Engineer: The target is a Rap1a immunity protein domain-containing protein from Gammaproteobacteria: MKKIMLIAVLCFSTPFVFASGHDLLDEEACKETKEGIGYFLGVADYLFKENEKNNTRMQTEEERKANEEELLGGAIAFSQLAANYSTVYEVWCKD

The starting antibody Fv, numbered sequentially along each chain, is: VH: QVQLVQSGAEVKKPGSSVKVSCKASGYAIKYFTMHWVRQAPGQGLEWMGIIYVYFGEAYYNQRFKGRVTITADESTSTAYMELSSLRSEDTAVYYCARGSVKFGAILYWGQGTLVTVSS VL: DIVMTQTPLSLSVTPGQPASISCRSSQSLLDSNGNNALHWYLQKPGQSPQLLIYKASNRLSGVPDRFSGSGSGTDFTLKISRVEAEDVGVYYCMQTLGTPYTFGQGTKLEIK

Structure prediction before any mutation:
Amino acid sequence: MKKIMLIAVLCFSTPFVFASGHDLLDEEACKETKEGIGYFLGVADYLFKENEKNNTRMQTEEERKANEEELLGGAIAFSQLAANYSTVYEVWCKD
Amino acid sequence: QVQLVQSGAEVKKPGSSVKVSCKASGYAIKYFTMHWVRQAPGQGLEWMGIIYVYFGEAYYNQRFKGRVTITADESTSTAYMELSSLRSEDTAVYYCARGSVKFGAILYWGQGTLVTVSS
Amino acid sequence: DIVMTQTPLSLSVTPGQPASISCRSSQSLLDSNGNNALHWYLQKPGQSPQLLIYKASNRLSGVPDRFSGSGSGTDFTLKISRVEAEDVGVYYCMQTLGTPYTFGQGTKLEIK
Repeated sequence: MKKIMLIAVLCFSTPFVFASGHDLLDEEACKETKEGIGYFLGVADYLFKENEKNNTRMQTEEERKANEEELLGGAIAFSQLAANYSTVYEVWCKD
Repeated sequence: QVQLVQSGAEVKKPGSSVKVSCKASGYAIKYFTMHWVRQAPGQGLEWMGIIYVYFGEAYYNQRFKGRVTITADESTSTAYMELSSLRSEDTAVYYCARGSVKFGAILYWGQGTLVTVSS
Repeated sequence: DIVMTQTPLSLSVTPGQPASISCRSSQSLLDSNGNNALHWYLQKPGQSPQLLIYKASNRLSGVPDRFSGSGSGTDFTLKISRVEAEDVGVYYCMQTLGTPYTFGQGTKLEIK
């Protein structure tokens, strides 16, 4: 089940994942967190590369800027998600 | 450059199924969500479901009670929506639509596919 | 399900005059990042819907500045400062806070 990642992908409104009491995140949550980091980095890499292509297309500056807003904005957002989830993993999944 | 091109109009009998295709170009579908939305003649928009293509996981509006199946084939850049046990109330234009994480919203729409269900 | 209620359902406007469309949700659309998961679409006659405003108040690139969105929580407004003939169509609000995602009923805008 990938509810944590699905919420993050659609809304960018990721609640902090919290462990209750003294416990680390359980094994399933930690596995999902790690898979999520890999996914976020893959999307960010794709979007950065697409923006490089966008900078070299024959198009108006208005068209280039509109595409850049989605591509670069998305790439930055996914980079931030990867960093945030990496912190969660380091704090709550490493013994 | 992002384009979503859907399969052609269909006429179906009650009780049958329909499968609408949505061919994406101008981006890699693996990294985006695809939504399906329908619109009955003269009516508003109704969200049917979403697929997260990277994970192959789909989530549905429970209103359809398991009659809808959303899939995608990354190798052909095509998403599919299948609606079974068709009723006359299912007569509608069916849209595929790509989400955008930056905007948190549906951004690009296919041209729509009219499905008519009649005896 | 989050219910989205639009008013009015129909609007007839003299060219050059303002128009205002209200959208109310059955629960707050404010997300944990402080964004309202509320978006405005226009469906022109015979066309697919197109995004105008995302996250309540952000105008998509290429959308004329006579369109503006406002509101937070449960009450949202789309305003057109000076209606033009090309603005004819049906306006929908949509929430993306929680599944199933839901639309308002639509507001048909016509020129008088």

Analyst: All structures and binding outcomes here are computed predictions, not measurements.

Engineer: With H: and L: marking the antibody's heavy and light chains, and target residues unprefixed, is H:A28→N + H:Y59→S harmful or helpful?

Analyst: Helpful, the prediction suggests, so this mutant becomes the working design. In CDR-H1, H:N28 keeps alanine's packing and backbone hydrogen bond with Y46. In CDR-H2, H:S59 gives up tyrosine's contact with L6. Elsewhere, H:F55 reaches K3, H:E57 meets I7, and the H-bonding backbone of L:T96 engages S13. Those gains may explain the improvement, but neither substitution can take sole credit.

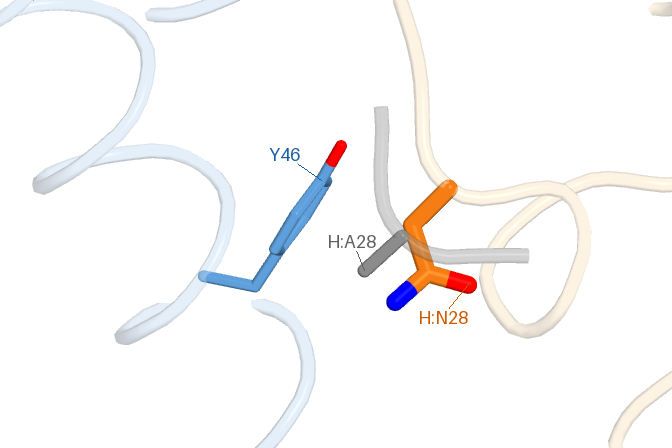
H:A28→N beside Y46, with the old side chain gray, the new one orange and the target blue. In every panel, a dashed line is a polar contact in that particular model; the text follows the consensus of the predictions, so the two can differ.

Engineer: Is H:E57→W + H:R98→N predicted to bind more strongly than the working design, or more weakly?

Analyst: Far more weakly, with no reliable placement on the target. Beforehand, H:E57 touches I7, and H:R98 in CDR-H3 forms a salt bridge with E70. Neutral asparagine cannot replace that charge pairing, though the bulky tryptophan may also contribute.

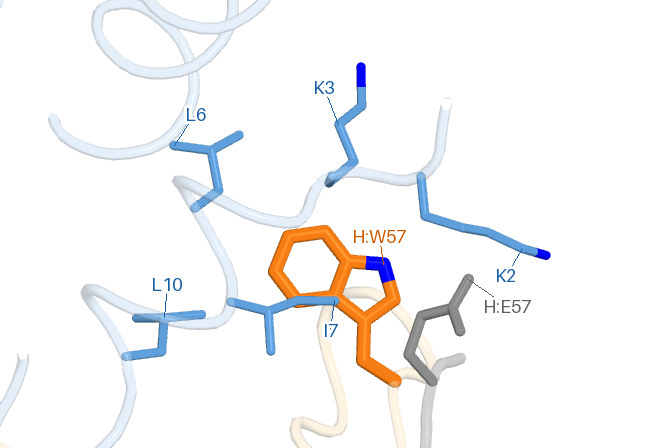
H:E57→W overlaid on the earlier pose, near K3, L6 and I7.

Engineer: With H:K102→A + H:F103→Y, does the modelled binder become less sticky?

Analyst: No, it is predicted to be stickier, and both CDR-H3 substitutions carry forward. H:A102 lies against E70 and G73 just as lysine does, so a long side chain seems unnecessary there. H:Y103 keeps the ring's contacts with E69 and E70 and adds a hydrogen bond to E69, plausibly through its new hydroxyl. H:F32 also gains contact with Y46.

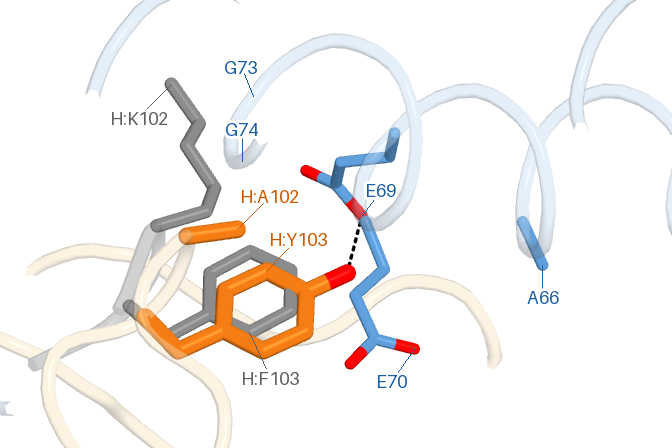
H:K102→A + H:F103→Y beside E69, E70 and G73.

Engineer: Does H:S100→G + L:D31→E hurt or help?

Analyst: It hurts greatly in the prediction, leaving the binding arrangement uncertain. In the working design, H:S100 hydrogen-bonds to E70, and L:D31 in CDR-L1 to S13. Glycine removes a hydroxyl and loosens the loop, while glutamate pushes the acid farther out. Either could spoil a short polar contact.

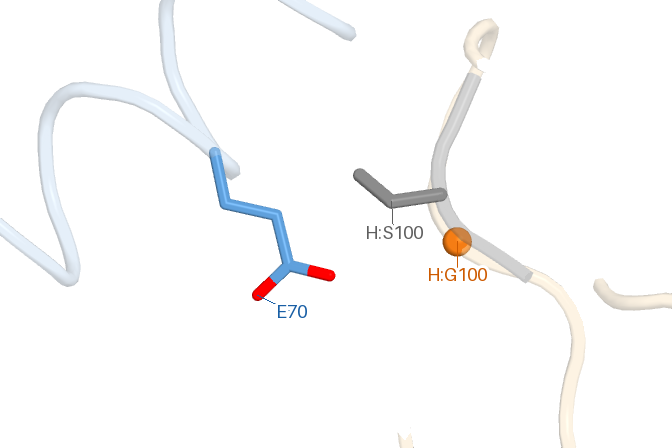
H:S100→G next to E70.

Engineer: Which better describes H:Y52→M + H:Y103→K, a stronger predicted binder or a weaker one?

Analyst: A weaker one. H:M52 in CDR-H2 nestles against M5, L6 and V9, where tyrosine has no steady contact. H:K103 forms a salt bridge with E70 but gives up the ring's packing and the bond to E69, and H:S100 and H:A102 lose their packing against E70. The new contacts apparently fail to make up for that fit.

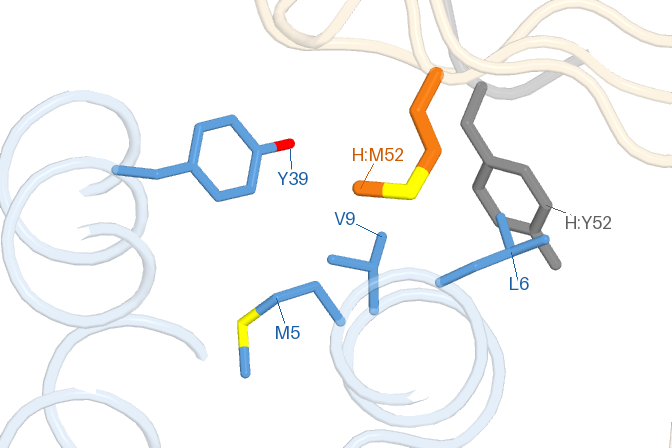
H:Y52→M among M5, L6, V9 and Y39.

Engineer: Does H:F32→H + H:T33→A reduce the expected stickiness?

Analyst: Yes, it comes out less sticky in the prediction. In CDR-H1, H:F32 rests against Y46 and L47, which the smaller, more polar histidine only grazes. H:A33 loses threonine's faint contact with L10. This patch probably prefers a nonpolar ring, though the two effects cannot be separated.

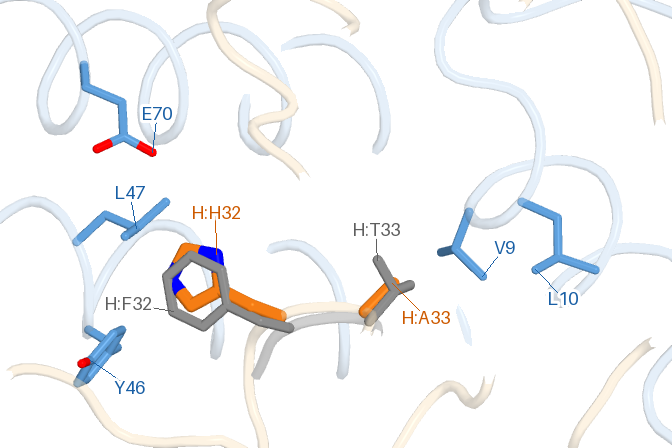
H:F32→H + H:T33→A near L10, Y46 and L47.

Engineer: Is H:Y103→R + L:Y54→S harmful or helpful?

Analyst: Very harmful, as computed, and no dependable complex emerges. H:Y103 hydrogen-bonds to E69, and framework residue L:Y54 brushes the same glutamate. Arginine's charge should suit this acidic patch, but removing both rings may cost too much shape complementarity.

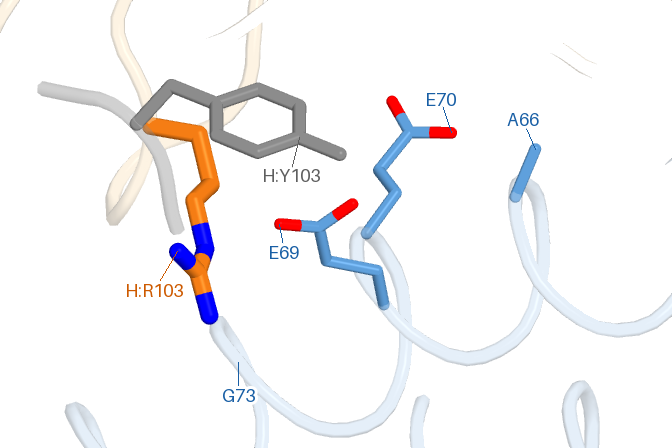
H:Y103→R beside A66, E69 and E70.

Engineer: Should we expect stronger or weaker binding from H:Y52→M + H:R98→N?

Analyst: Much weaker predicted binding, without a trustworthy pose. H:Y52 has no steady contact to lose, whereas H:R98 pairs with E70. The earlier H:M52 mutant still docks, and both H:N98 mutants fare badly, which points to the lost arginine.

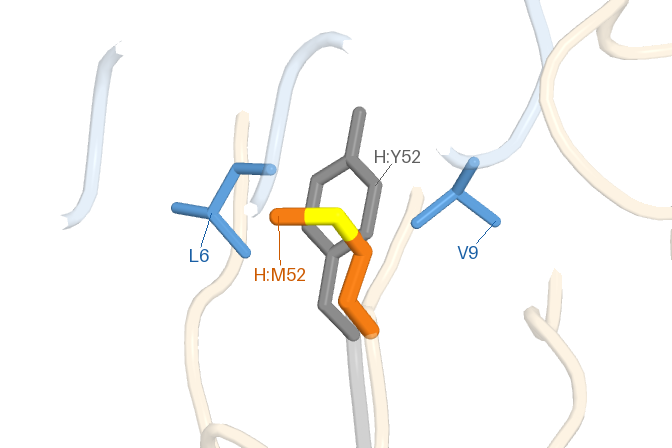
H:Y52→M superimposed on the earlier pose, near L6 and V9.

Engineer: With H:A102→S + L:Y101→S, is the binder predicted to be less sticky?

Analyst: Yes, less sticky in the model. H:S102 keeps alanine's contacts with E70 and G73 and adds a hydrogen bond to the E70 backbone. Neither L:Y101 nor L:S101, in CDR-L3, steadily touches the target. The contacts do not explain the decline.

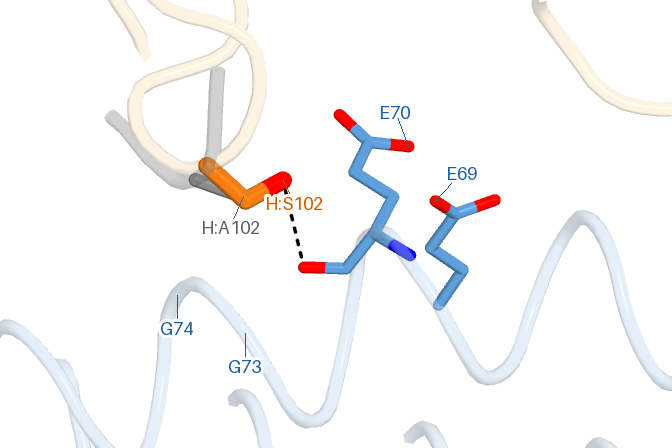
H:A102→S beside E69, E70, G73 and G74.

Engineer: Does H:N28→L + H:F55→N harm or help?

Analyst: It does considerable harm to predicted binding. H:L28 preserves the packing and backbone bond with Y46. H:N55, however, loses phenylalanine's contacts with L6 and Y39, and H:F32 slips off Y46. H:K30 and H:Y31 pick up Y39, but seemingly cannot compensate for the missing hydrophobic ring.

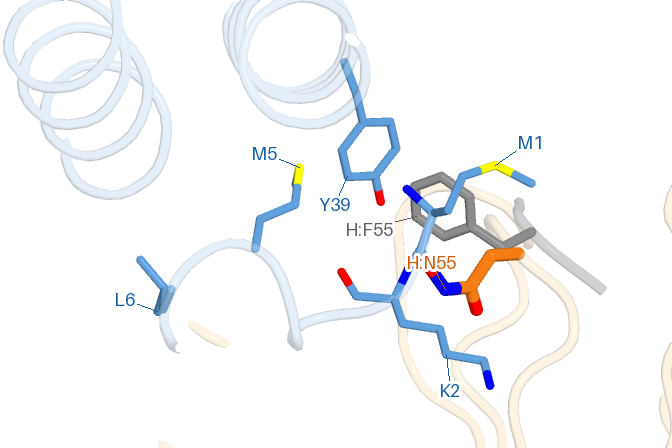
H:F55→N near M5, L6 and Y39.

Engineer: Is H:Y103→E + L:N33→Q a stronger or weaker binder in the model?

Analyst: A far weaker one, with its predicted position unresolved. Glutamate replaces the tyrosine lying against E69 and E70, so charge repulsion is a likely cause. L:N33 in CDR-L1 has no steady contact in the working design, although its substitution could still matter.

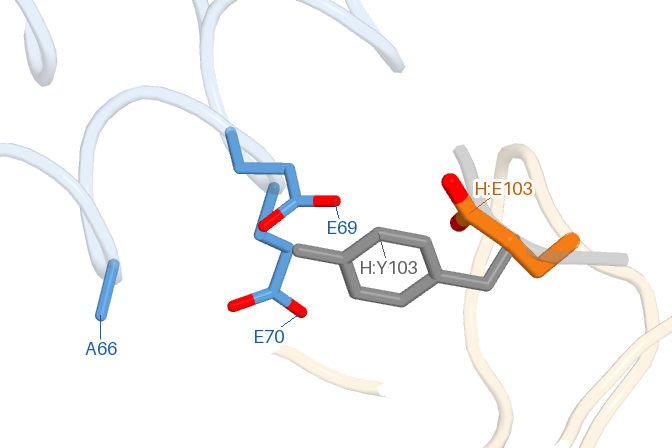
H:Y103→E beside A66, E69 and E70.

Engineer: Does H:Y27→H + H:V101→P make the modelled binder less sticky?

Analyst: No, predicted stickiness rises, and this becomes the working design. H:H27 in CDR-H1 only skims Y46, like the tyrosine before it. In CDR-H3, H:P101 keeps valine's contact with F78 and adds L47 and G74. H:Y31 also gains G42, while H:F55 loses L6. Proline may fit between the target helices and stiffen the loop, but its contribution is not isolated.

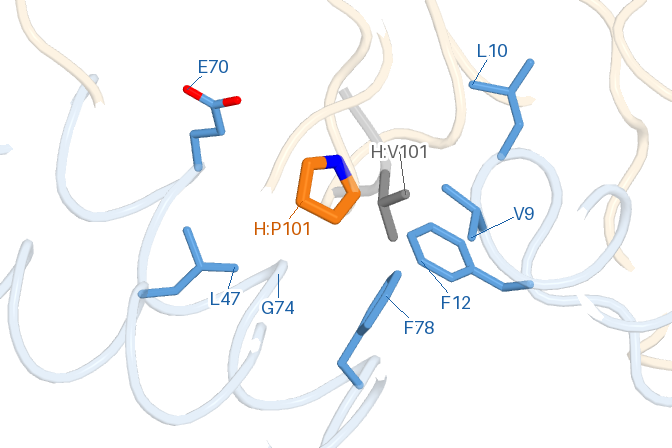
H:V101→P among L47, G74 and F78.

Engineer: Is H:H35→M + H:S100→F harmful or helpful?

Analyst: Severely harmful, by prediction, with no convincing docked arrangement. H:H35 in CDR-H1 has no steady target contact, while H:S100 sits against E70 and hydrogen-bonds to it. Phenylalanine lacks the hydroxyl and probably crowds that spot. Together with the glycine mutant, this suggests a need for something small and polar.

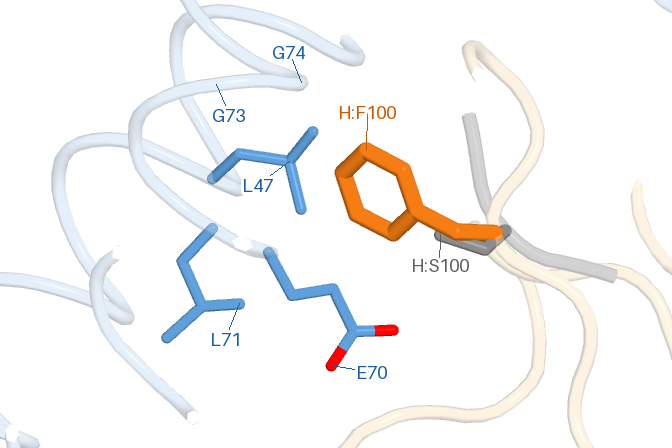
H:S100→F near L47, E70 and G74.

Engineer: Is computed binding stronger or weaker with H:F55→H + H:A102→N?

Analyst: Much weaker, and the modelled pose shifts. H:H55 keeps Y39 but loses M1. H:N102 retains E70 and G73 and bonds to the E69 backbone, while L:Y54 also gains a hydrogen bond to E69. Poorer hydrophobic packing, or extra bulk against the helix, may outweigh those bonds.

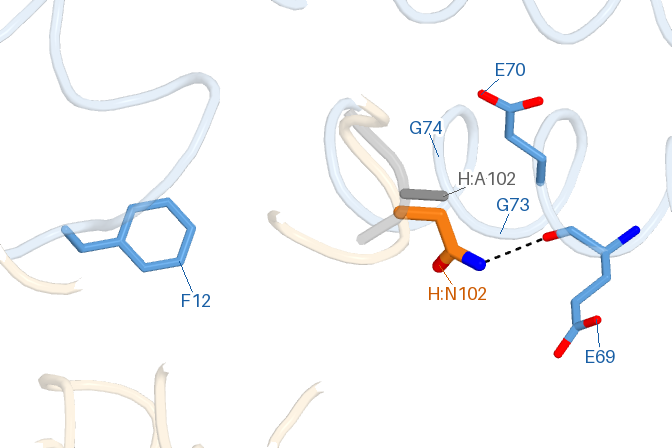
H:A102→N beside E69, E70 and G73.

Engineer: With H:F55→L + L:T96→F, does predicted stickiness fall?

Analyst: Yes, sharply, and the prediction settles on no clear pose. Leucine is hydrophobic but lacks the flat ring that H:F55 presents to M1 and Y39. L:T96 in CDR-L3 has no steady contact in the working design, yet phenylalanine there could disturb nearby loops. Either might be responsible.

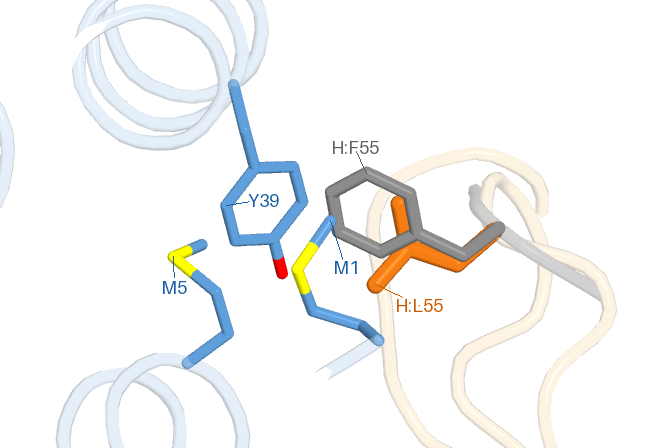
H:F55→L laid over the earlier pose, near M1, M5 and Y39.

Engineer: Which design comes out best overall?

Analyst: The one carrying H:Y27→H + H:A28→N + H:Y59→S + H:V101→P + H:K102→A + H:F103→Y. It is predicted to bind far better than the start, with moderate confidence in its interface. Its sequence is: VH: QVQLVQSGAEVKKPGSSVKVSCKASGHNIKYFTMHWVRQAPGQGLEWMGIIYVYFGEASYNQRFKGRVTITADESTSTAYMELSSLRSEDTAVYYCARGSPAYGAILYWGQGTLVTVSS VL: DIVMTQTPLSLSVTPGQPASISCRSSQSLLDSNGNNALHWYLQKPGQSPQLLIYKASNRLSGVPDRFSGSGSGTDFTLKISRVEAEDVGVYYCMQTLGTPYTFGQGTKLEIK

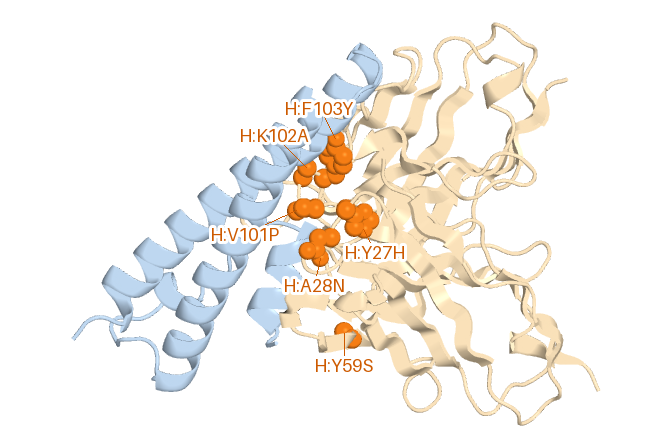
The whole final complex, with the target pale blue, the binder pale orange and side chains that differ from the start as orange spheres.

Engineer: What does this target want from a binder?

Analyst: The predictions favor a CDR-H3 fitted closely to the helix bearing E69 and E70. That means positive H:R98 and small, polar H:S100 for E70, compact H:A102 against G73, and H:Y103 offering both a ring and a hydrogen bond to E69. Nonpolar H:P101 spans L47, G74 and F78.

They also favor aromatic rings along the stretch from Y39 to L47: H:Y54 and H:F55 at Y39, and H:Y31 and H:F32 around Y46. H:N28 holds Y46 through a backbone bond that other side chains also allow. The light chain adds hydrogen bonds from L:S32 and L:N33 to T14, and packing from L:S61 against A66.

Since the substitutions come in pairs, individual preferences remain inferences. Still, the predictions argue against removing H:R98, resizing H:S100, replacing H:F32 or H:F55 with polar residues, or trading H:Y103 for a charge of either sign. An extra hydrogen bond or salt bridge appears most useful when the surrounding packing survives.